Biochemist: The target is mitochondrial succinate dehydrogenase subunit 5 from Oryza sativa subsp. japonica.

Its sequence is: SSNEKHLPAISDPEVESAFKDLMAASWTGLPDSLVIEAKKAASKATDDKAGKEALLNVFRAAEACEEFGGVLVTLRMALDDLCGITGENVGPLPGYIEDAVKSAYKRYMKYLESFGPEENYLRKKVENELGTKMIHLKMRCSGVGSEWGKITLIGTSGISGSYVELRA

The starting nanobody is: EVQLVESGGGVVQPGGSLRLSCAASGFTISDYIMYWYRQAAGIERELIARIASYSNIKYVDSVKGRFTISRDNSENTMYLQMNSLRAEDTGLYYCAAERPLRPGDDDIDYWGQGTLVTVSS

The two are predicted to dock like this:
Amino acid sequence: SSNEKHLPAISDPEVESAFKDLMAASWTGLPDSLVIEAKKAASKATDDKAGKEALLNVFRAAEACEEFGGVLVTLRMALDDLCGITGENVGPLPGYIEDAVKSAYKRYMKYLESFGPEENYLRKKVENELGTKMIHLKMRCSGVGSEWGKITLIGTSGISGSYVELRA
Amino acid sequence: EVQLVESGGGVVQPGGSLRLSCAASGFTISDYIMYWYRQAAGIERELIARIASYSNIKYVDSVKGRFTISRDNSENTMYLQMNSLRAEDTGLYYCAAERPLRPGDDDIDYWGQGTLVTVSS
């Protein structure tokens, strides 16, 4: 079902600005200027403790997604090397690659499940940042007959669902 | 280099209160989802409380309303305020830390050594 997006209320203007900048940014590669802004706002003495916690929560998510996104890129490159860019080198995936892909999927799903009802904005942002990379890995695995490629991805908002939904 | 150190355990009568602390070194607790577990004699560790943020705190049913988890990012320390203690709360209490999206299958990245809580009549 669709979740209503509710942003946390932030009263300190510098904390709010950093929060909004993080939410608007791509988390594939966090610019140094954004990281500096976020850290500066997070270290500021302010009465807005809830706003500061919201900022720290988004920053934690952004850094985790940036790092994990790199793992997903590495896995995709390994698949490209083994199977070709279009899957032309058909064969079973090596066990270590299949295990790594399954582990990445488990970690992604566990993280999405960790968000509470008031954190739907974060869950949706994480889905937007990582969902496409997850579905691309799944598609590459299905082209070579991997058991992982047959698993339906959950929580991939805004991605073409016809492939994923039909394989459910 | 990475440590989680629990303190504040002790012996208390039923109905009493204790405040546990979990001091972290070698990492920043705001980067982690933080947990309290307990282990009674002869059983596996059980999750009792989790804090990911002020607005994302969870407890198991048996401690709801009696225990309060919190953290102080400036002191790099997590707390568990335990009120209305019962005999079944006796056990070794551990803090634990999990970094979101970390590669691998492990759920918990770091464990403390535990602090003993004894509730005796």

Structural biologist: All structures and binding effects here are model predictions, so experiments might show something different.

Biochemist: Numbering sequentially along each chain, where does the binder change S30G fall: stronger, weaker or unchanged?

Structural biologist: Predicted binding is about unchanged. Binder Ser30 has a backbone hydrogen bond to target Arg60, while glycine makes no lasting contact. Gains elsewhere, including a salt bridge from binder Arg50 to target Glu113, may offset the losses. The starting design remains our reference, the best so far.

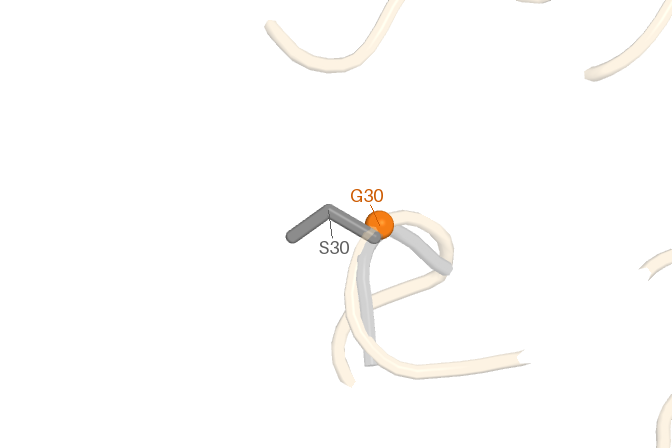
S30G, with the old binder overlaid on the new pose, old side chain gray and new residue orange; target residues, blue in other close-ups, are too distant to draw. Each close-up shows one of several predicted models, with close polar atoms joined by dashes; only those that persist from model to model count as bonds in the text.

Biochemist: I only have budget for mutants that improve binding. Does R102D with P103V qualify?

Structural biologist: It doesn't; predicted binding goes down. Binder Asp102 keeps the backbone hydrogen bond to target Arg107, and Val103 rests against target Val71, which proline only grazes. However, binder Asp107 loses its salt bridge to target Lys110. Neither change can be blamed separately, and both are dropped.

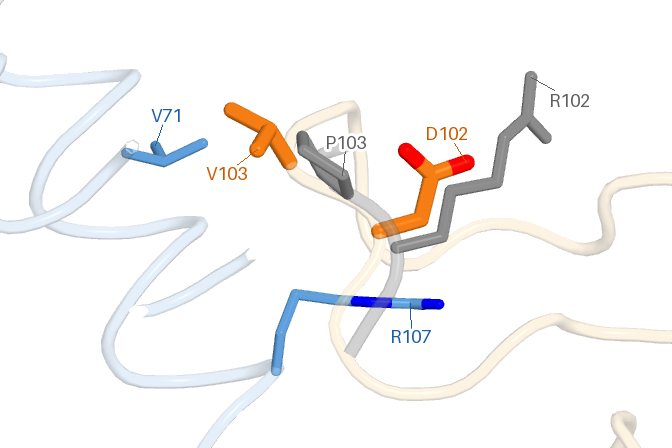
R102D and P103V with target Val71 and Arg107.

Biochemist: Would A52G help or hurt the interaction?

Structural biologist: Help, and by a large predicted margin. Binder residue 52 gives up its backbone hydrogen bond to target Arg60, but the pose shifts. Binder Ile33 now meets target Lys110, Tyr54 meets target Asn57, and Arg50 pairs with target Glu113. Removing the methyl may let this CDR2 loop settle differently. This mutant becomes the reference.

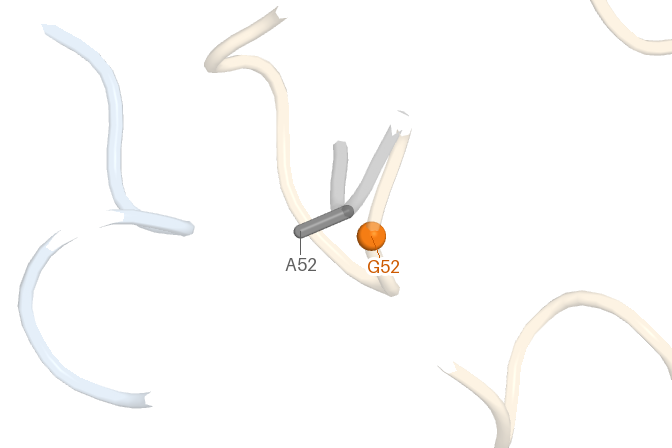
A52G, with the old binder overlaid on the new pose and no target residue near enough to draw.

Biochemist: Sort S53W, Y54W and S55K together: stronger, weaker or unchanged?

Structural biologist: Much weaker, the model predicts, with no reliable placement on the target. In the reference, binder Tyr54 nestles among target Asn57, Tyr111, Ser114, Phe115 and Leu122, while binder Ser55 hydrogen bonds to target Glu119. Three larger side chains may overcrowd that patch. The reference stays.

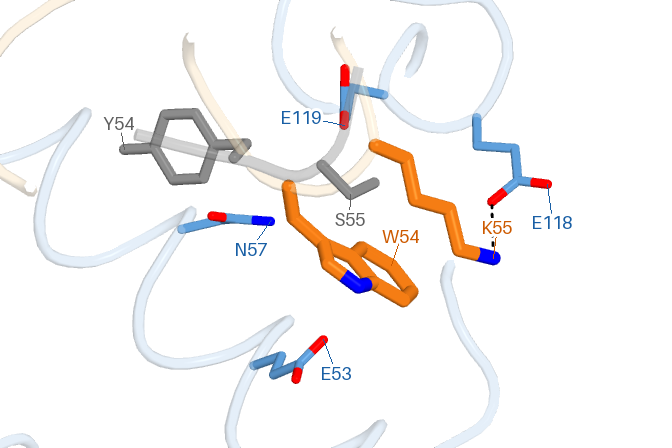
Y54W and S55K, old binder overlaid, with target Glu53, Asn57, Glu118 and Glu119.

Biochemist: Does P100I earn a place in my budget?

Structural biologist: It doesn't; computed binding is flat. Proline and isoleucine both lie against target Tyr111, so either nonpolar side chain seems to serve. The binder gains hydrogen bonds to target Glu113 and Ser114 but loses salt bridges, including the one to target Arg60. Proline stays.

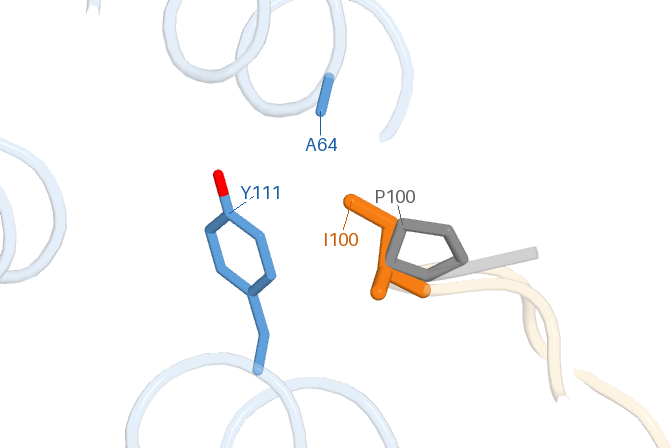
P100I with target Ala64 and Tyr111.

Biochemist: Does D31S help or hurt?

Structural biologist: Neither, really, in the prediction. Binder Asp31 forms a salt bridge with target Arg60, which serine only brushes. That charge pair apparently adds little overall, as often happens when water competes for the charges. The reference keeps aspartate.

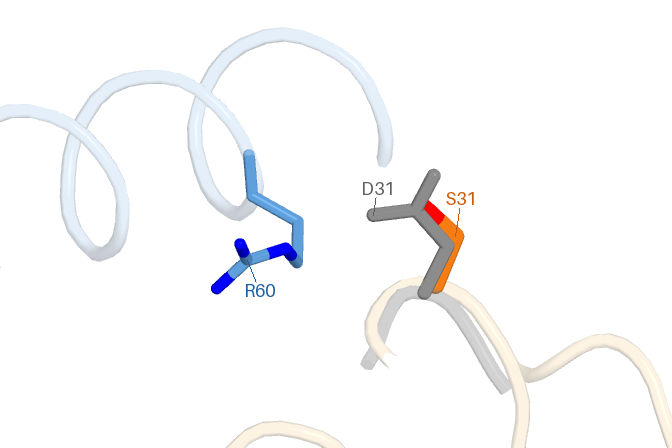
D31S with target Arg60.

Biochemist: Which bin takes Y54I, N56Q and L101W together?

Structural biologist: Far weaker by prediction, and the model cannot settle on a pose. Isoleucine removes binder Tyr54's ring and its hydrogen bond to target Tyr111, while glutamine lengthens a side chain lying against target Ser114 and Phe115. Tryptophan may also crowd binder Leu101's site at target Ala64, Phe68 and Tyr111. Any of these could matter, and none is kept.

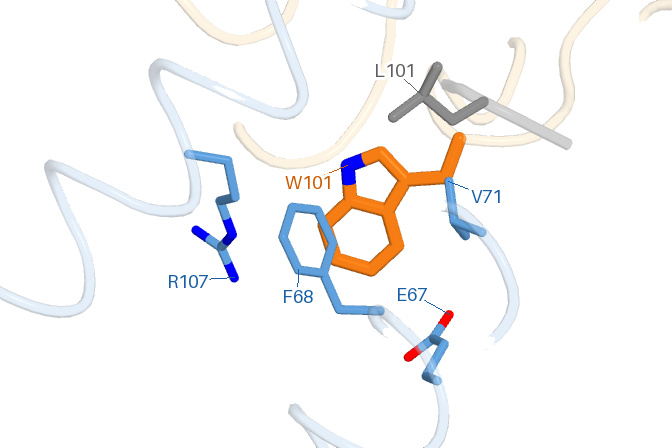
L101W, old binder overlaid, with target Glu67, Phe68, Val71 and Arg107.

Biochemist: Is the mutant with S30E, Y35W and Y54N worth paying for?

Structural biologist: No; expected binding falls sharply, with no trustworthy pose. Binder Ser30 has little contact to lose, but Tyr35 hydrogen bonds to target Lys110, and asparagine is probably too small to cover the surface that binder Tyr54 does. Their effects cannot be separated, and the reference stands.

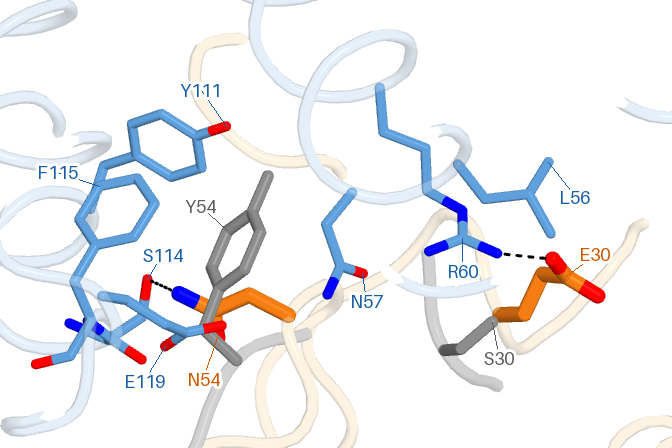
Y54N and S30E with target residues including Asn57, Arg60, Tyr111 and Phe115.

Biochemist: Would L101I alone help or hurt?

Structural biologist: Hurt, according to the model. Isoleucine still touches target Phe68 and Tyr111 but trades target Ala64 for Leu130. Elsewhere, salt bridges to target Arg107 and Glu113 disappear. Both side chains are equally large and hydrophobic, so I infer that branching nearer the backbone fits this site less well. Leucine stays.

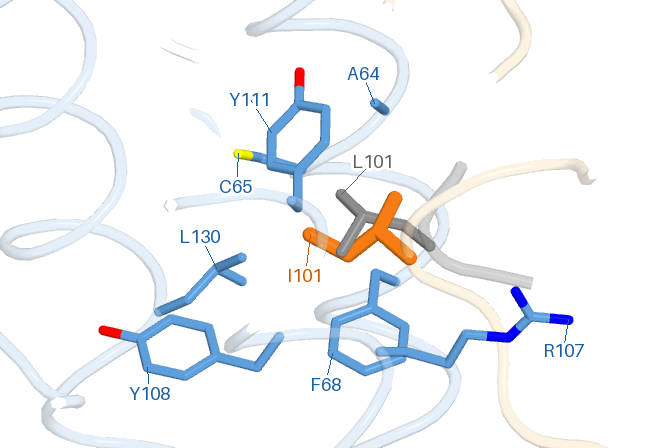
L101I with target residues including Ala64, Phe68, Tyr111 and Leu130.

Biochemist: And D31S with P103I: stronger, weaker or unchanged?

Structural biologist: Stronger, as modelled. Binder Pro103 leans on target Val71 alone, whereas isoleucine spreads across target Phe68, Val71, Ala100, Ser103 and Ala104, a mostly nonpolar helical surface. Binder Ser31 again gives up the salt bridge to target Arg60. Since D31S alone is neutral on this same reference, the isoleucine probably supplies the gain. Both changes enter the reference.

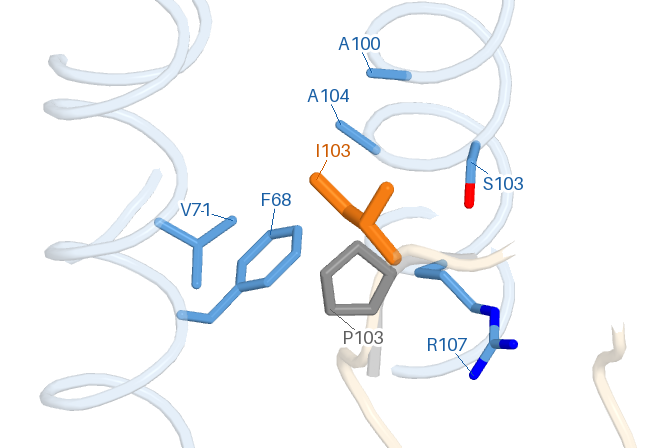
P103I with target Phe68, Val71, Ala100, Ser103, Ala104 and Arg107.

Biochemist: Do S30G, S53A and R99N together qualify for funding?

Structural biologist: They do; predicted binding goes up. Binder Gly30 loses serine's side-chain hydrogen bond to target Arg60 but keeps the backbone one. Binder residues 53 and 99 go from glancing contact to backbone hydrogen bonds, Ala53 with target Arg60 and Ser114, and Asn99 with target Arg107. Smaller side chains may let the main chain approach, though no single change can claim the credit. All three join the reference.

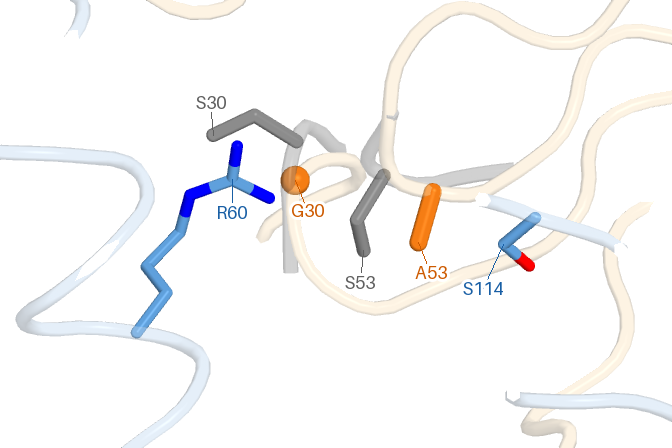
S53A and S30G with target Arg60 and Ser114.

Biochemist: Would combining S31N, G52A and A53S help or hurt?

Structural biologist: Neither; computed binding is about level. Binder Asn31 and Ala52 make fuller contact with target Arg60 and Ser114, respectively. Binder Ser53 exchanges alanine's backbone bonds for a hydrogen bond to target Glu119. Alanine returns to position 52 without a net penalty, so glycine's advantage seems to depend on the surrounding sequence. The reference is unchanged.

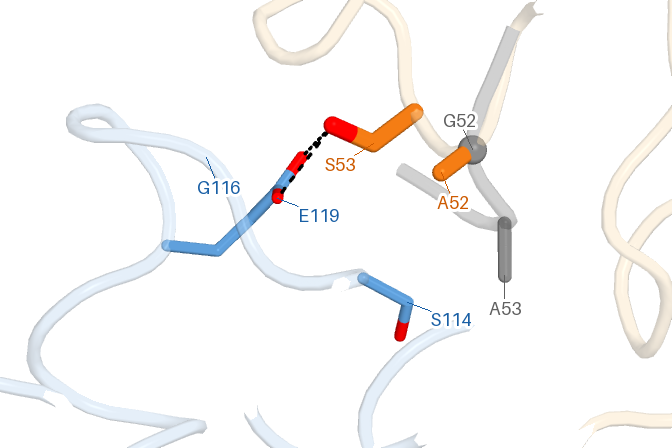
A53S and G52A, old binder overlaid, with target Ser114, Gly116 and Glu119.

Biochemist: How would you bin Y54D, N56R and P100Y together?

Structural biologist: As a much weaker predicted binder, lacking a dependable pose. Aspartate puts a charge where binder Tyr54 lies against target Phe115 and Leu122, which is probably costly. The other changes add bulk where binder Asn56 meets target Ser114 and binder Pro100 meets target Lys110 and Tyr111. None carries forward.

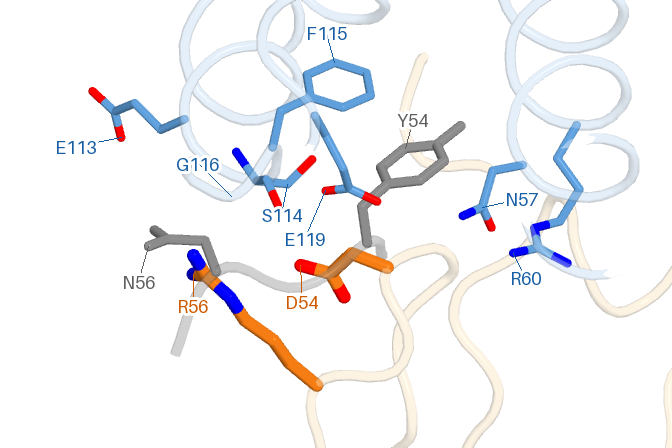
Y54D and N56R with target residues including Asn57, Glu113, Ser114 and Phe115.

Biochemist: Should I spend on Y54W, L101M and R102Y together?

Structural biologist: No; modelled binding drops steeply. The changes alter binder Tyr54 and Leu101, which both press against target Tyr111. Removing binder Arg102's positive charge near target Arg107 evidently doesn't compensate. With no convincing pose, there are no new contacts to explain the drop, and the reference holds.

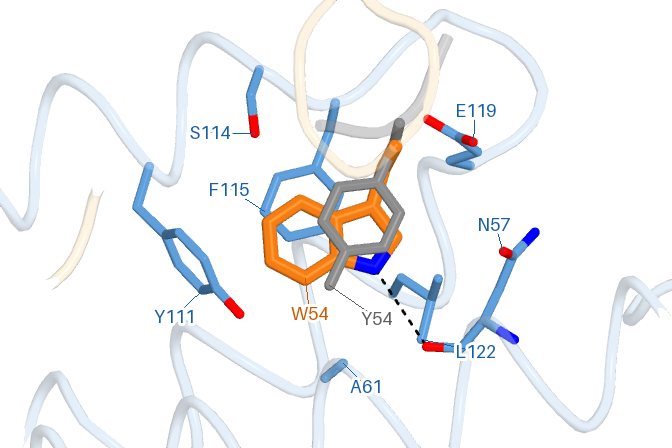
Y54W with target residues including Asn57, Tyr111, Phe115 and Leu122.

Biochemist: Does A53W with L101M help or hurt?

Structural biologist: It hurts badly in the prediction, leaving the binder's placement uncertain. Binder Ala53 lies close enough for backbone bonds to target Arg60 and Ser114, so tryptophan may have no room. Flexible methionine could also fit less snugly than leucine against target Phe68. Both are set aside.

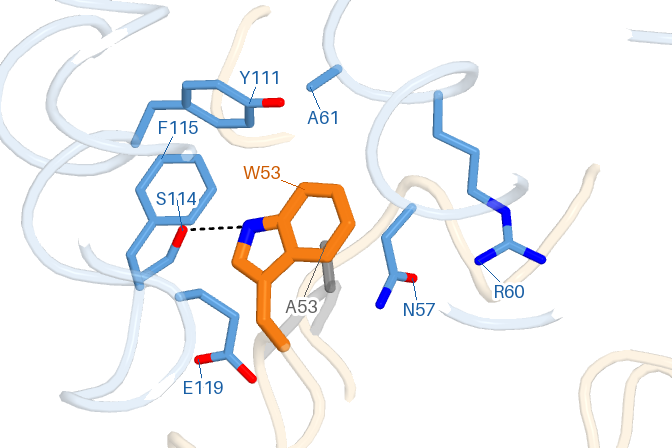
A53W, old binder overlaid, with target residues including Asn57, Arg60, Tyr111 and Ser114.

Biochemist: Stronger, weaker or unchanged for Y54W, L101F and G104D?

Structural biologist: Weaker by prediction, though a pose survives. Binder Trp54 occupies tyrosine's patch and still hydrogen bonds to target Tyr111, while Phe101 adds target Glu67 to leucine's contacts. But binder Asp104 loses glycine's backbone bond to target Ser103, and binder Pro100 parts from target Tyr111. The larger residues may fit at their neighbours' expense. We keep the reference.

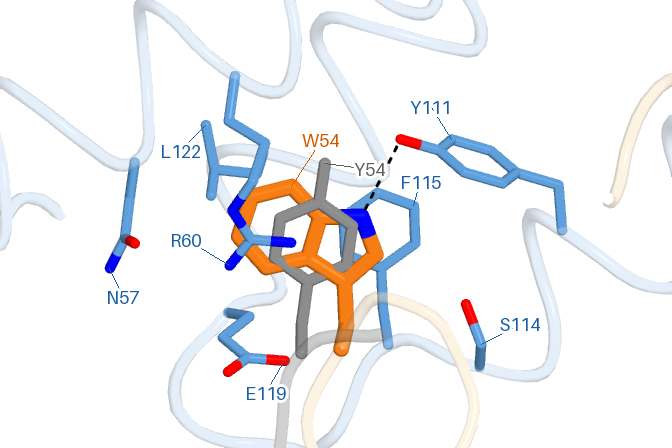
Y54W with target residues including Arg60, Tyr111, Phe115 and Glu119.

Biochemist: Does A53G make the budget?

Structural biologist: It doesn't; expected binding goes down. Glycine keeps the backbone bond to target Arg60 but loses the one to target Ser114, and binder Asn56 loses its bond to the backbone of target Glu113. Alanine's methyl may steady the loop, so alanine stays.

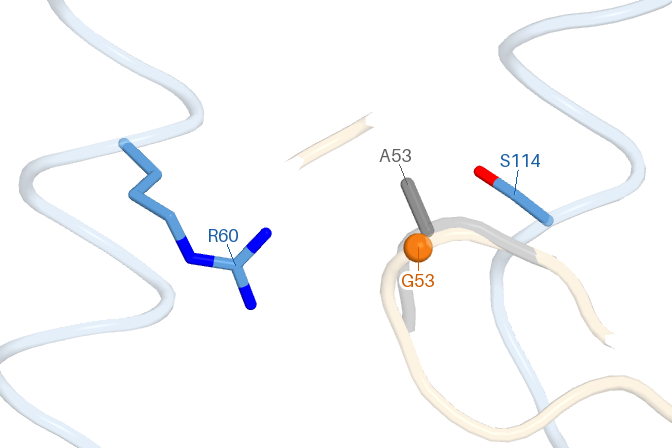
A53G with target Arg60 and Ser114.

Biochemist: Which design comes out best overall?

Structural biologist: The one carrying S30G, D31S, A52G, S53A, R99N and P103I. It is predicted to bind far better than the start, with a confidently modelled interface.

Its sequence is: EVQLVESGGGVVQPGGSLRLSCAASGFTIGSYIMYWYRQAAGIERELIARIGAYSNIKYVDSVKGRFTISRDNSENTMYLQMNSLRAEDTGLYYCAAENPLRIGDDDIDYWGQGTLVTVSS

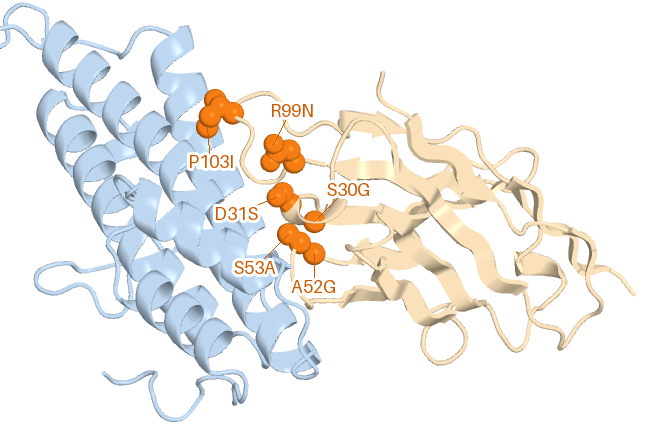
The whole final complex, target pale blue and binder pale orange, with side chains that differ from the start as orange spheres.

Biochemist: So what does this target want from a binder?

Structural biologist: The predictions favor nonpolar contact along its helices. Binder Tyr54 covers the patch around target Tyr111, Phe115 and Leu122, binder Leu101 fits target Ala64, Phe68 and Tyr111, and binder Ile103 reaches target Phe68, Val71 and Ala104. On the polar side, binder Glu98 pairs with target Arg107 and Lys110, and binder Asp106 with that same lysine. Binder Ser55 and Asn56 hydrogen bond around target Ser114 and Glu119.

They also favor small residues where the binder's backbone comes close: glycine or serine at 30, glycine at 52 depending on context, and alanine over glycine at 53. They argue against isoleucine at 101 and against bulk at 53 or replacing Tyr54, although those last two warnings rest entirely on mutants with several changes.